# Fitting a minibinder to a DUF192 surface

The surface we are looking at belongs to a DUF192 domain-containing protein from Nitrosomonadaceae. It is mostly loops, offering exposed backbone, a tryptophan and several other aromatic side chains. A 93-residue helical minibinder covers it, laying a central loop along one stretch and its fourth helix against another.

The target sequence: MLRSLSIAIFVLLLPAQACADTPAPPPVITLRILDHTLTAEIAHTPAAREKGLMHRSALEQNRGMLFIFPTVDIYGMWMLNTAIPLSVAFLDEQGIILNIANMAPFSTVPHYSAKPAKYALEMNLGWFTEKGITVGHQAHGLDQAPVAE

The starting binder: ELSEEEKKAIRDFLKMMGGLAKILANPQAFGAKPAVKKYKKAHPEENLSDEEATKKIKEILHLMGEQYDKLKEEHPDASFEELRKLFEELINQ

Predicted starting complex, target first:
Amino acid sequence: MLRSLSIAIFVLLLPAQACADTPAPPPVITLRILDHTLTAEIAHTPAAREKGLMHRSALEQNRGMLFIFPTVDIYGMWMLNTAIPLSVAFLDEQGIILNIANMAPFSTVPHYSAKPAKYALEMNLGWFTEKGITVGHQAHGLDQAPVAE
Amino acid sequence: ELSEEEKKAIRDFLKMMGGLAKILANPQAFGAKPAVKKYKKAHPEENLSDEEATKKIKEILHLMGEQYDKLKEEHPDASFEELRKLFEELINQ
């Protein structure tokens, strides 16, 4: 099996394949709530929203996932197949936090947005409380978010 | 303990949604509108508003989740298929 080595291998004349063995990183967005910055992986496609943070064993500090929904609706969220303890903030179209829920790993009891939401932001359990973030605060940076599919 | 009315509501909802396995395959986040549309189509005589249908669906899914989680606690070694069978037996008693 030929390996690209960092030592002395110049990938010959094969374009694109030579040094691109690593998977593409997931898309991310930087958001700010109050004076706190976070980096969220983007779930804007049906496949990405379906997977969410399922089967992950850990989430780095100040990293999360931003669900971008194709329609404004009441959304439910559950923790089936999700091992990481999470908090979720449901956001309206302007990024205003509608409600925050703490979600136990592996529970199949859904947590719902209090009002129709456009986004859901998942962070490690307790992240919003630790930062003094609550209902009515705004997530800034959503103007850079892709359109949901 | 689920009442007979609650068991019937869950059975009817499962039939409408295509079974427990299909519901448990749902994504981590799900919108209410698709289920509301199905619910209203399945219950035309009730003349439900979208808000009323949403409330009923939320109540049913909450009950289902509580019972399923309870079964997982009572049967910590049960497989997914065993838990699904136990749940179906519970609501069909």

Every structure and effect on binding here is a computed estimate, presumably a sensible one, and none has been measured. Each candidate is built on the best design so far, which we call the working design.

## The central loop

We begin with L24R, F30L and K33E, and predicted binding is far weaker. In the starting binder, Leu24 rests on the target's Trp78 and Leu80, Phe30 lies against Gly76, Trp78, Pro110 and Tyr112, and Lys33 sits on Asp73. The candidate cannot be placed reliably, so we have no new contacts to read. A charge on a hydrophobic patch, a lost ring and an acid beside an aspartate could each contribute.

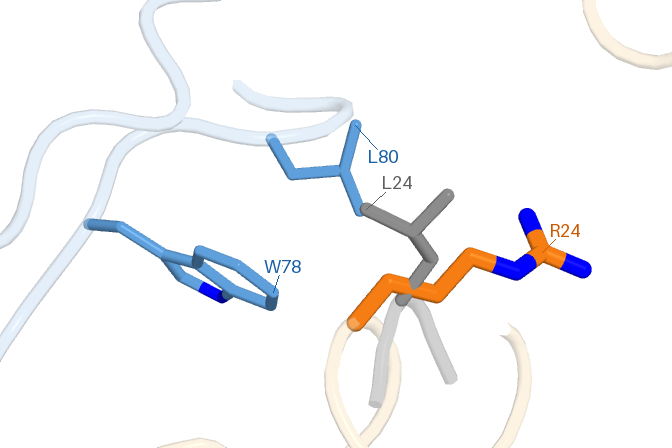
L24R is overlaid on the earlier pose, with the old side chain gray, the new one orange, and target Trp78 and Leu80 blue. Dashes in these pictures mark polar contacts in a single prediction; a bond that most other predictions lack is treated as absent in the text.

With Q28N and F30L, the modelled interaction gets much weaker. The binder's Gln28 normally hydrogen-bonds to the target's Glu122 and the backbones of Leu53 and Trp78. Asparagine is a carbon shorter and may not reach as far, while leucine lacks Phe30's flat face. No dependable pose emerges to test either idea.

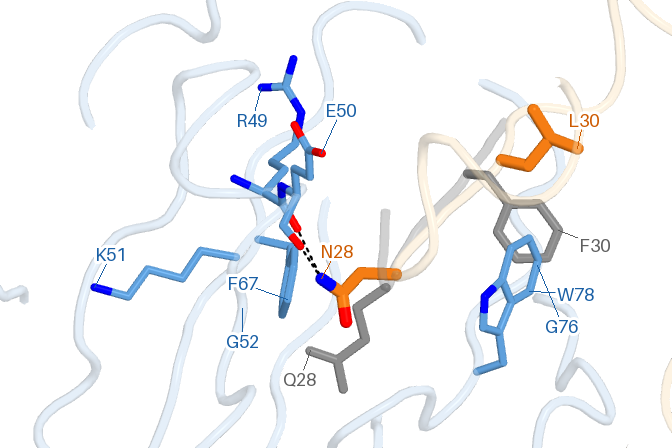
Q28N and F30L are shown with target Glu50, Phe67, Gly76 and Trp78.

The candidate carrying L24V and F30M is predicted to bind far more weakly. The binder's Val24 loses steady contact, and Met30 only grazes target Tyr75. The binder shifts, gaining some packing but losing hydrogen bonds from its Pro27 and Gln28. Hydrophobicity alone seems insufficient here, so reach and shape probably matter.

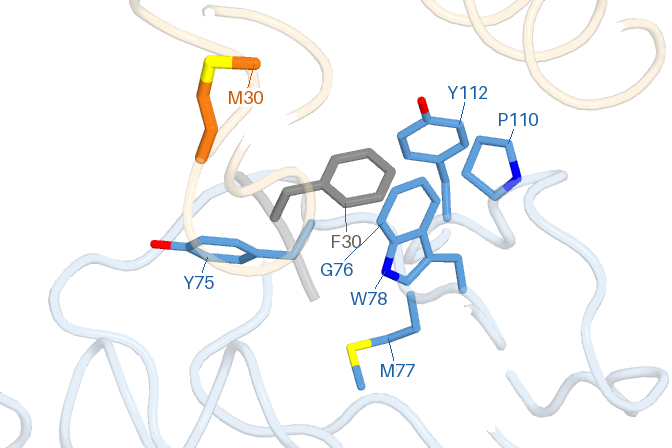
F30M appears among target Tyr75, Gly76, Trp78, Pro110 and Tyr112.

Now take Q28H and K72Q: predicted binding is stronger. The binder's His28 keeps hydrogen bonds to target Glu122 and Trp78, gains a backbone bond to Glu50, and nestles against Gly52, Phe67 and Met77. On helix 4, Gln72 bonds to the backbone of target Phe106 just as lysine did. The ring, able both to pack and to hydrogen-bond, is the likelier contributor, though it is not tested alone. Both substitutions enter the working design.

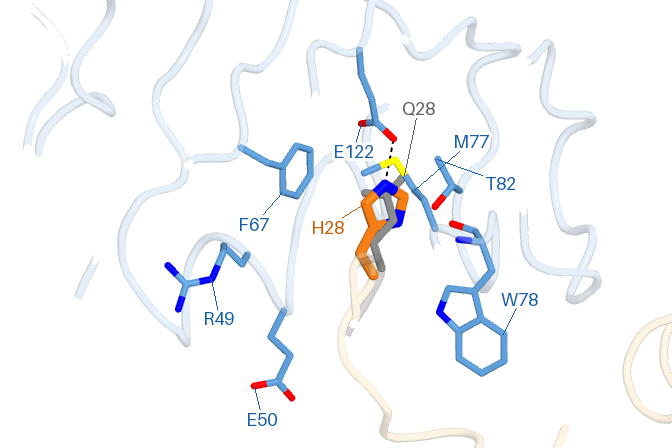
Q28H is shown with target Glu50, Phe67, Met77, Trp78 and Glu122.

## Helix 4 and the loop together

G65H with D69Y is predicted to be very harmful. In the working design, Gly65 hydrogen-bonds through its backbone to target Thr108, and Asp69 bonds to both Ser107 and Thr108. The candidate has no trustworthy placement. Two rings may crowd this close approach, and tyrosine gives up a carboxylate well suited to hydroxyl partners.

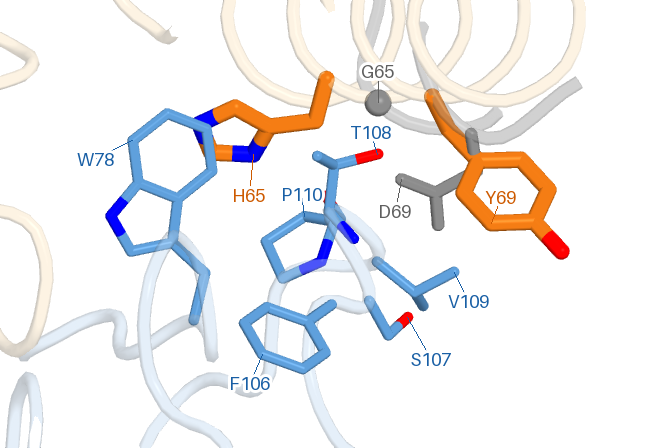
G65H and D69Y are drawn with target Phe106, Ser107, Thr108 and Val109.

Next come I23V and G31H, and the modelled interaction gets weaker. Binder position 23 only brushes target Trp78 either way. His31 makes hydrogen bonds that glycine did not, to target Thr71, Asp73 and Tyr75. But the binder moves, and its His28 loses the backbone bond to Glu50 and the packing against Gly52 and Phe67. The local gain seems to cost more elsewhere.

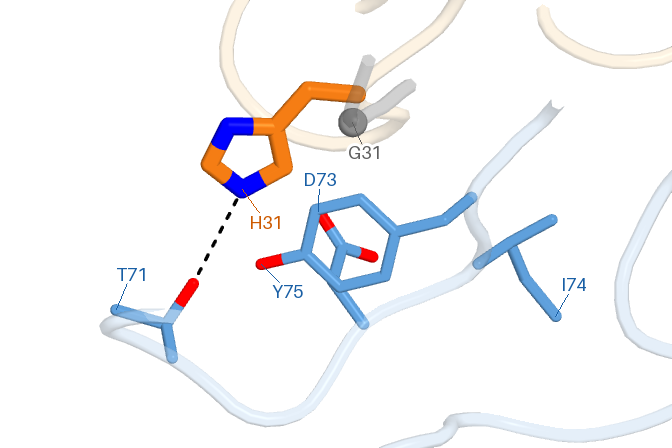
G31H appears beside target Thr71, Asp73, Ile74 and Tyr75.

Combine F30E, K58L and G65L, and predicted binding is much weaker. No convincing pose is found. Glutamate puts a charge where the binder's Phe30 met target Trp78 and Pro110. One leucine replaces the lysine lying on target Tyr112, and the other adds bulk beside Thr108. Any of these could be responsible.

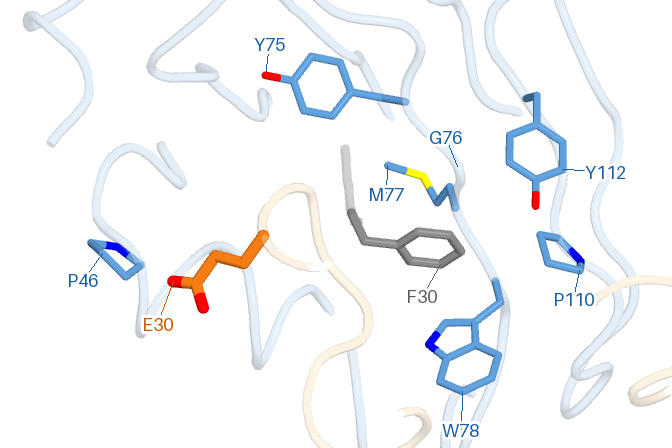
F30E is overlaid on the earlier pose near target Gly76, Trp78, Pro110 and Tyr112.

The candidate with K33N and D69K is predicted to bind far more weakly. The binder's Lys33 had lain against target Asp73 and bonded to the backbone of Val72, which asparagine may be too short to do. Lys69 cannot accept side-chain hydrogen bonds from target Ser107 and Thr108 as aspartate can. With the new pose uncertain, both explanations remain inferences.

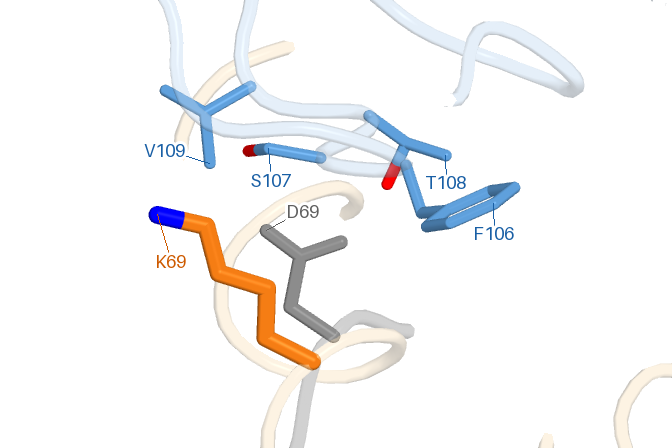
D69K is laid onto the earlier pose beside target Phe106, Ser107, Thr108 and Val109.

## The loop and its flanks

With P27S and A32M, the modelled interaction gets stronger. The binder's Pro27 had rested on target Glu50 and bonded to Trp78, whereas Ser27 only skims them. Met32 keeps alanine's contacts with target Asp73 and Ile74. Packing elsewhere is both gained and lost, so the contacts do not clearly explain the improvement. We carry both substitutions forward.

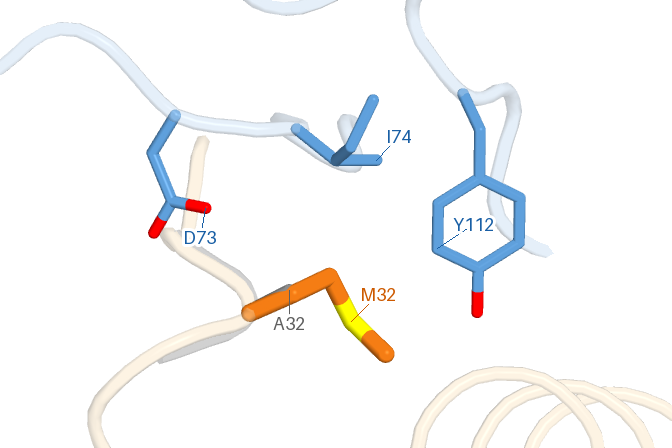
A32M is shown with target Asp73, Ile74 and Tyr112.

N26S and M64I together are predicted to be harmless, leaving binding about the same. Binder position 26 hardly reaches target Glu50 before or after, and position 64 has no lasting target contact. There is presumably little to gain or lose, and the working design stays as it is.

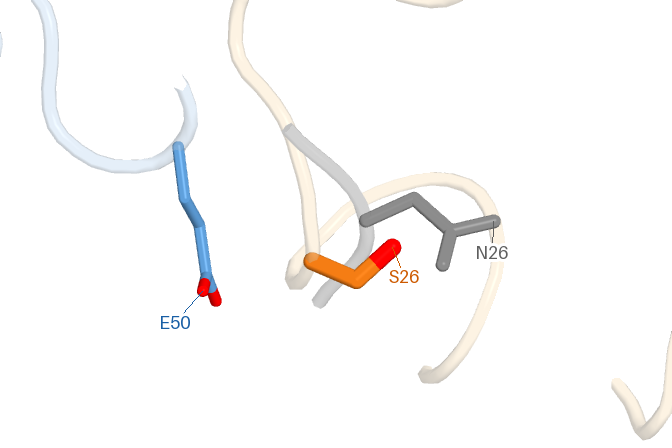
N26S appears near target Glu50.

For N26S, G31T and F80E, predicted binding is essentially unchanged. The binder's Ser26 remains peripheral, while Thr31 goes beyond glycine's light touch, bonding to target Asp73 and leaning on Tyr75. However, its neighbours Met32 and Lys33 each lose a hydrogen bond, and on helix 5, Glu80 gives up phenylalanine's contact with target Leu80. Gains and losses may cancel, and this candidate is not kept.

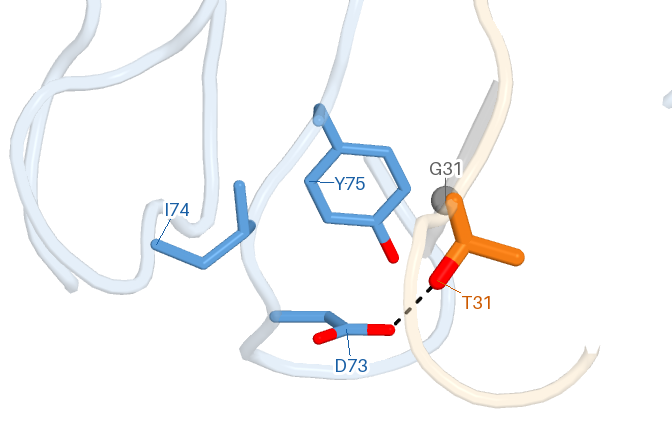
G31T is drawn with target Asp73, Ile74 and Tyr75.

L24I, F30A and D69E make the modelled interaction far weaker. Alanine removes the binder ring that lay against target Gly76, Pro110 and Tyr112. The other substitutions look conservative, but they alter the branching beside target Leu80 and lengthen the acid facing Ser107 and Thr108. There is no reliable pose, and we cannot separate their effects.

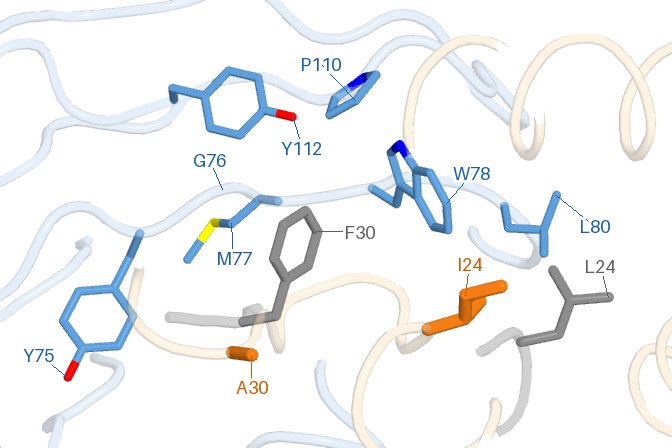
F30A and L24I are shown with target Gly76, Trp78, Leu80, Pro110 and Tyr112.

Given A29G, G31T and F80E, the binder is predicted to bind more tightly. Its Gly29 trades alanine's packing on target Phe67, Phe69 and Met77 for a backbone hydrogen bond with Gly76. Thr31 settles against target Asp73 and Tyr75, and Glu80 bonds to Asn81 where phenylalanine had touched Leu80. Backbone pairing with target Trp78 passes from the binder's His28 to Ser27, and His28 now reaches the backbone of Arg49.

Since G31T and F80E gave no net gain alongside N26S, the comparison points toward A29G, at least in this company. Glycine's flexibility may let the loop reseat itself. All three join the working design.

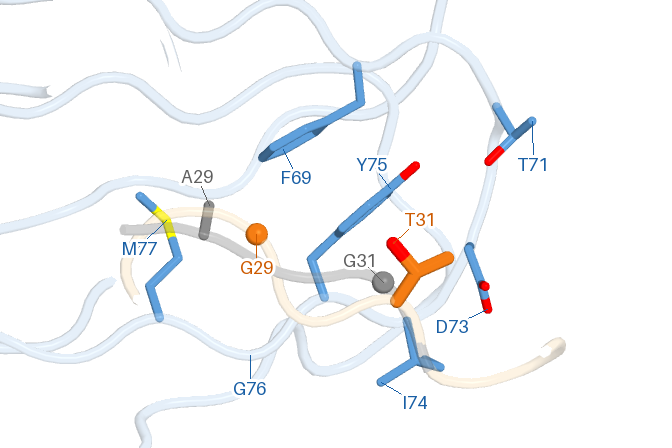
A29G and G31T appear with target Phe69, Asp73, Tyr75, Gly76 and Met77.

L24D with S27D is predicted to be strongly harmful. The binder's Asp27 forms a salt bridge with target Arg49, but in place of serine's backbone pairing and packing with Trp78. Asp24 loses leucine's contact with target Leu80, and His28 loses its bonds to the Arg49 and Glu50 backbones. The salt bridge apparently cannot repay those losses.

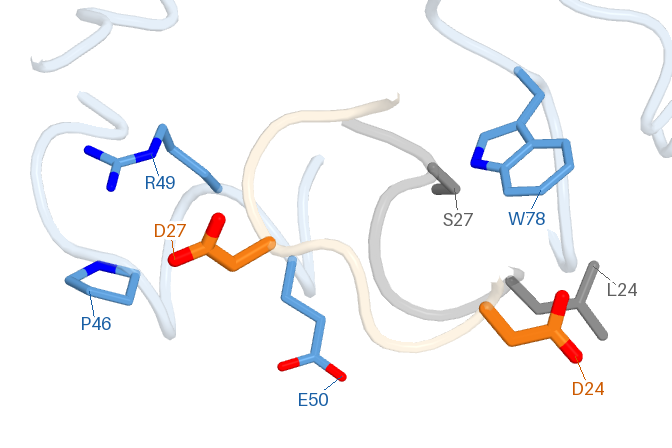
S27D and L24D are shown near target Arg49, Glu50 and Trp78, with the old binder laid onto the new pose.

With H28L and E66W, predicted binding is far weaker. The binder's His28 had bonded to the backbones of target Arg49 and Glu50 while fitting against Gly52, Met54, Phe67 and Met77. Leucine's side chain cannot hydrogen-bond, and it lies against Phe69, Tyr75 and Met77. Binder position 66 only grazes target Val109 either way, so losing histidine is the likelier cause.

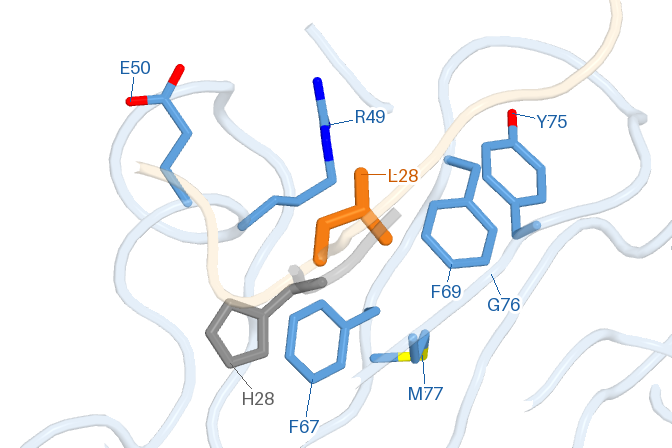
H28L is drawn with target Arg49, Glu50, Phe67, Phe69, Tyr75 and Met77.

## The whole interface

The best design carries P27S, Q28H, A29G, G31T, A32M, K72Q and F80E. It is predicted to bind far more tightly than the start, with a confidently modelled interface.

Its sequence: ELSEEEKKAIRDFLKMMGGLAKILANSHGFTMKPAVKKYKKAHPEENLSDEEATKKIKEILHLMGEQYDKLQEEHPDASEEELRKLFEELINQ

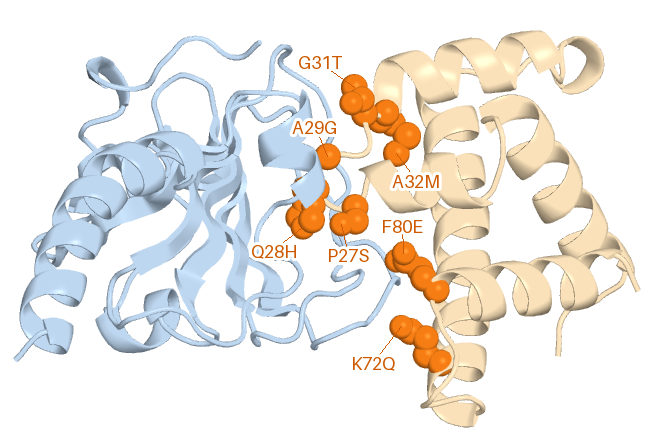
The whole complex shows the target in pale blue, the binder in pale orange, and side chains that differ from the start as orange spheres.

So what does this target want? The predictions favor a binder loop, spanning positions 27 to 33, whose backbone hydrogen-bonds along the target from Asp73 to Trp78. Within that stretch, they favor histidine at 28 for combined packing and hydrogen bonding, small residues at 27 and 29, and phenylalanine at 30. Threonine fits at 31, methionine at 32 and lysine at 33. Around the loop, they favor leucine at 24 against target Leu80, with glycine at 65 and aspartate at 69 facing target Ser107 and Thr108.

Because substitutions always came in groups, the cautions are inferences too. Every candidate that replaces the binder's Leu24, Phe30, Lys33, Gly65 or Asp69 is predicted to bind far more weakly. The predictions argue against charges on the hydrophobic patch around target Trp78, bulk beside Thr108, and new polar contacts that come at the expense of those made by the binder's His28.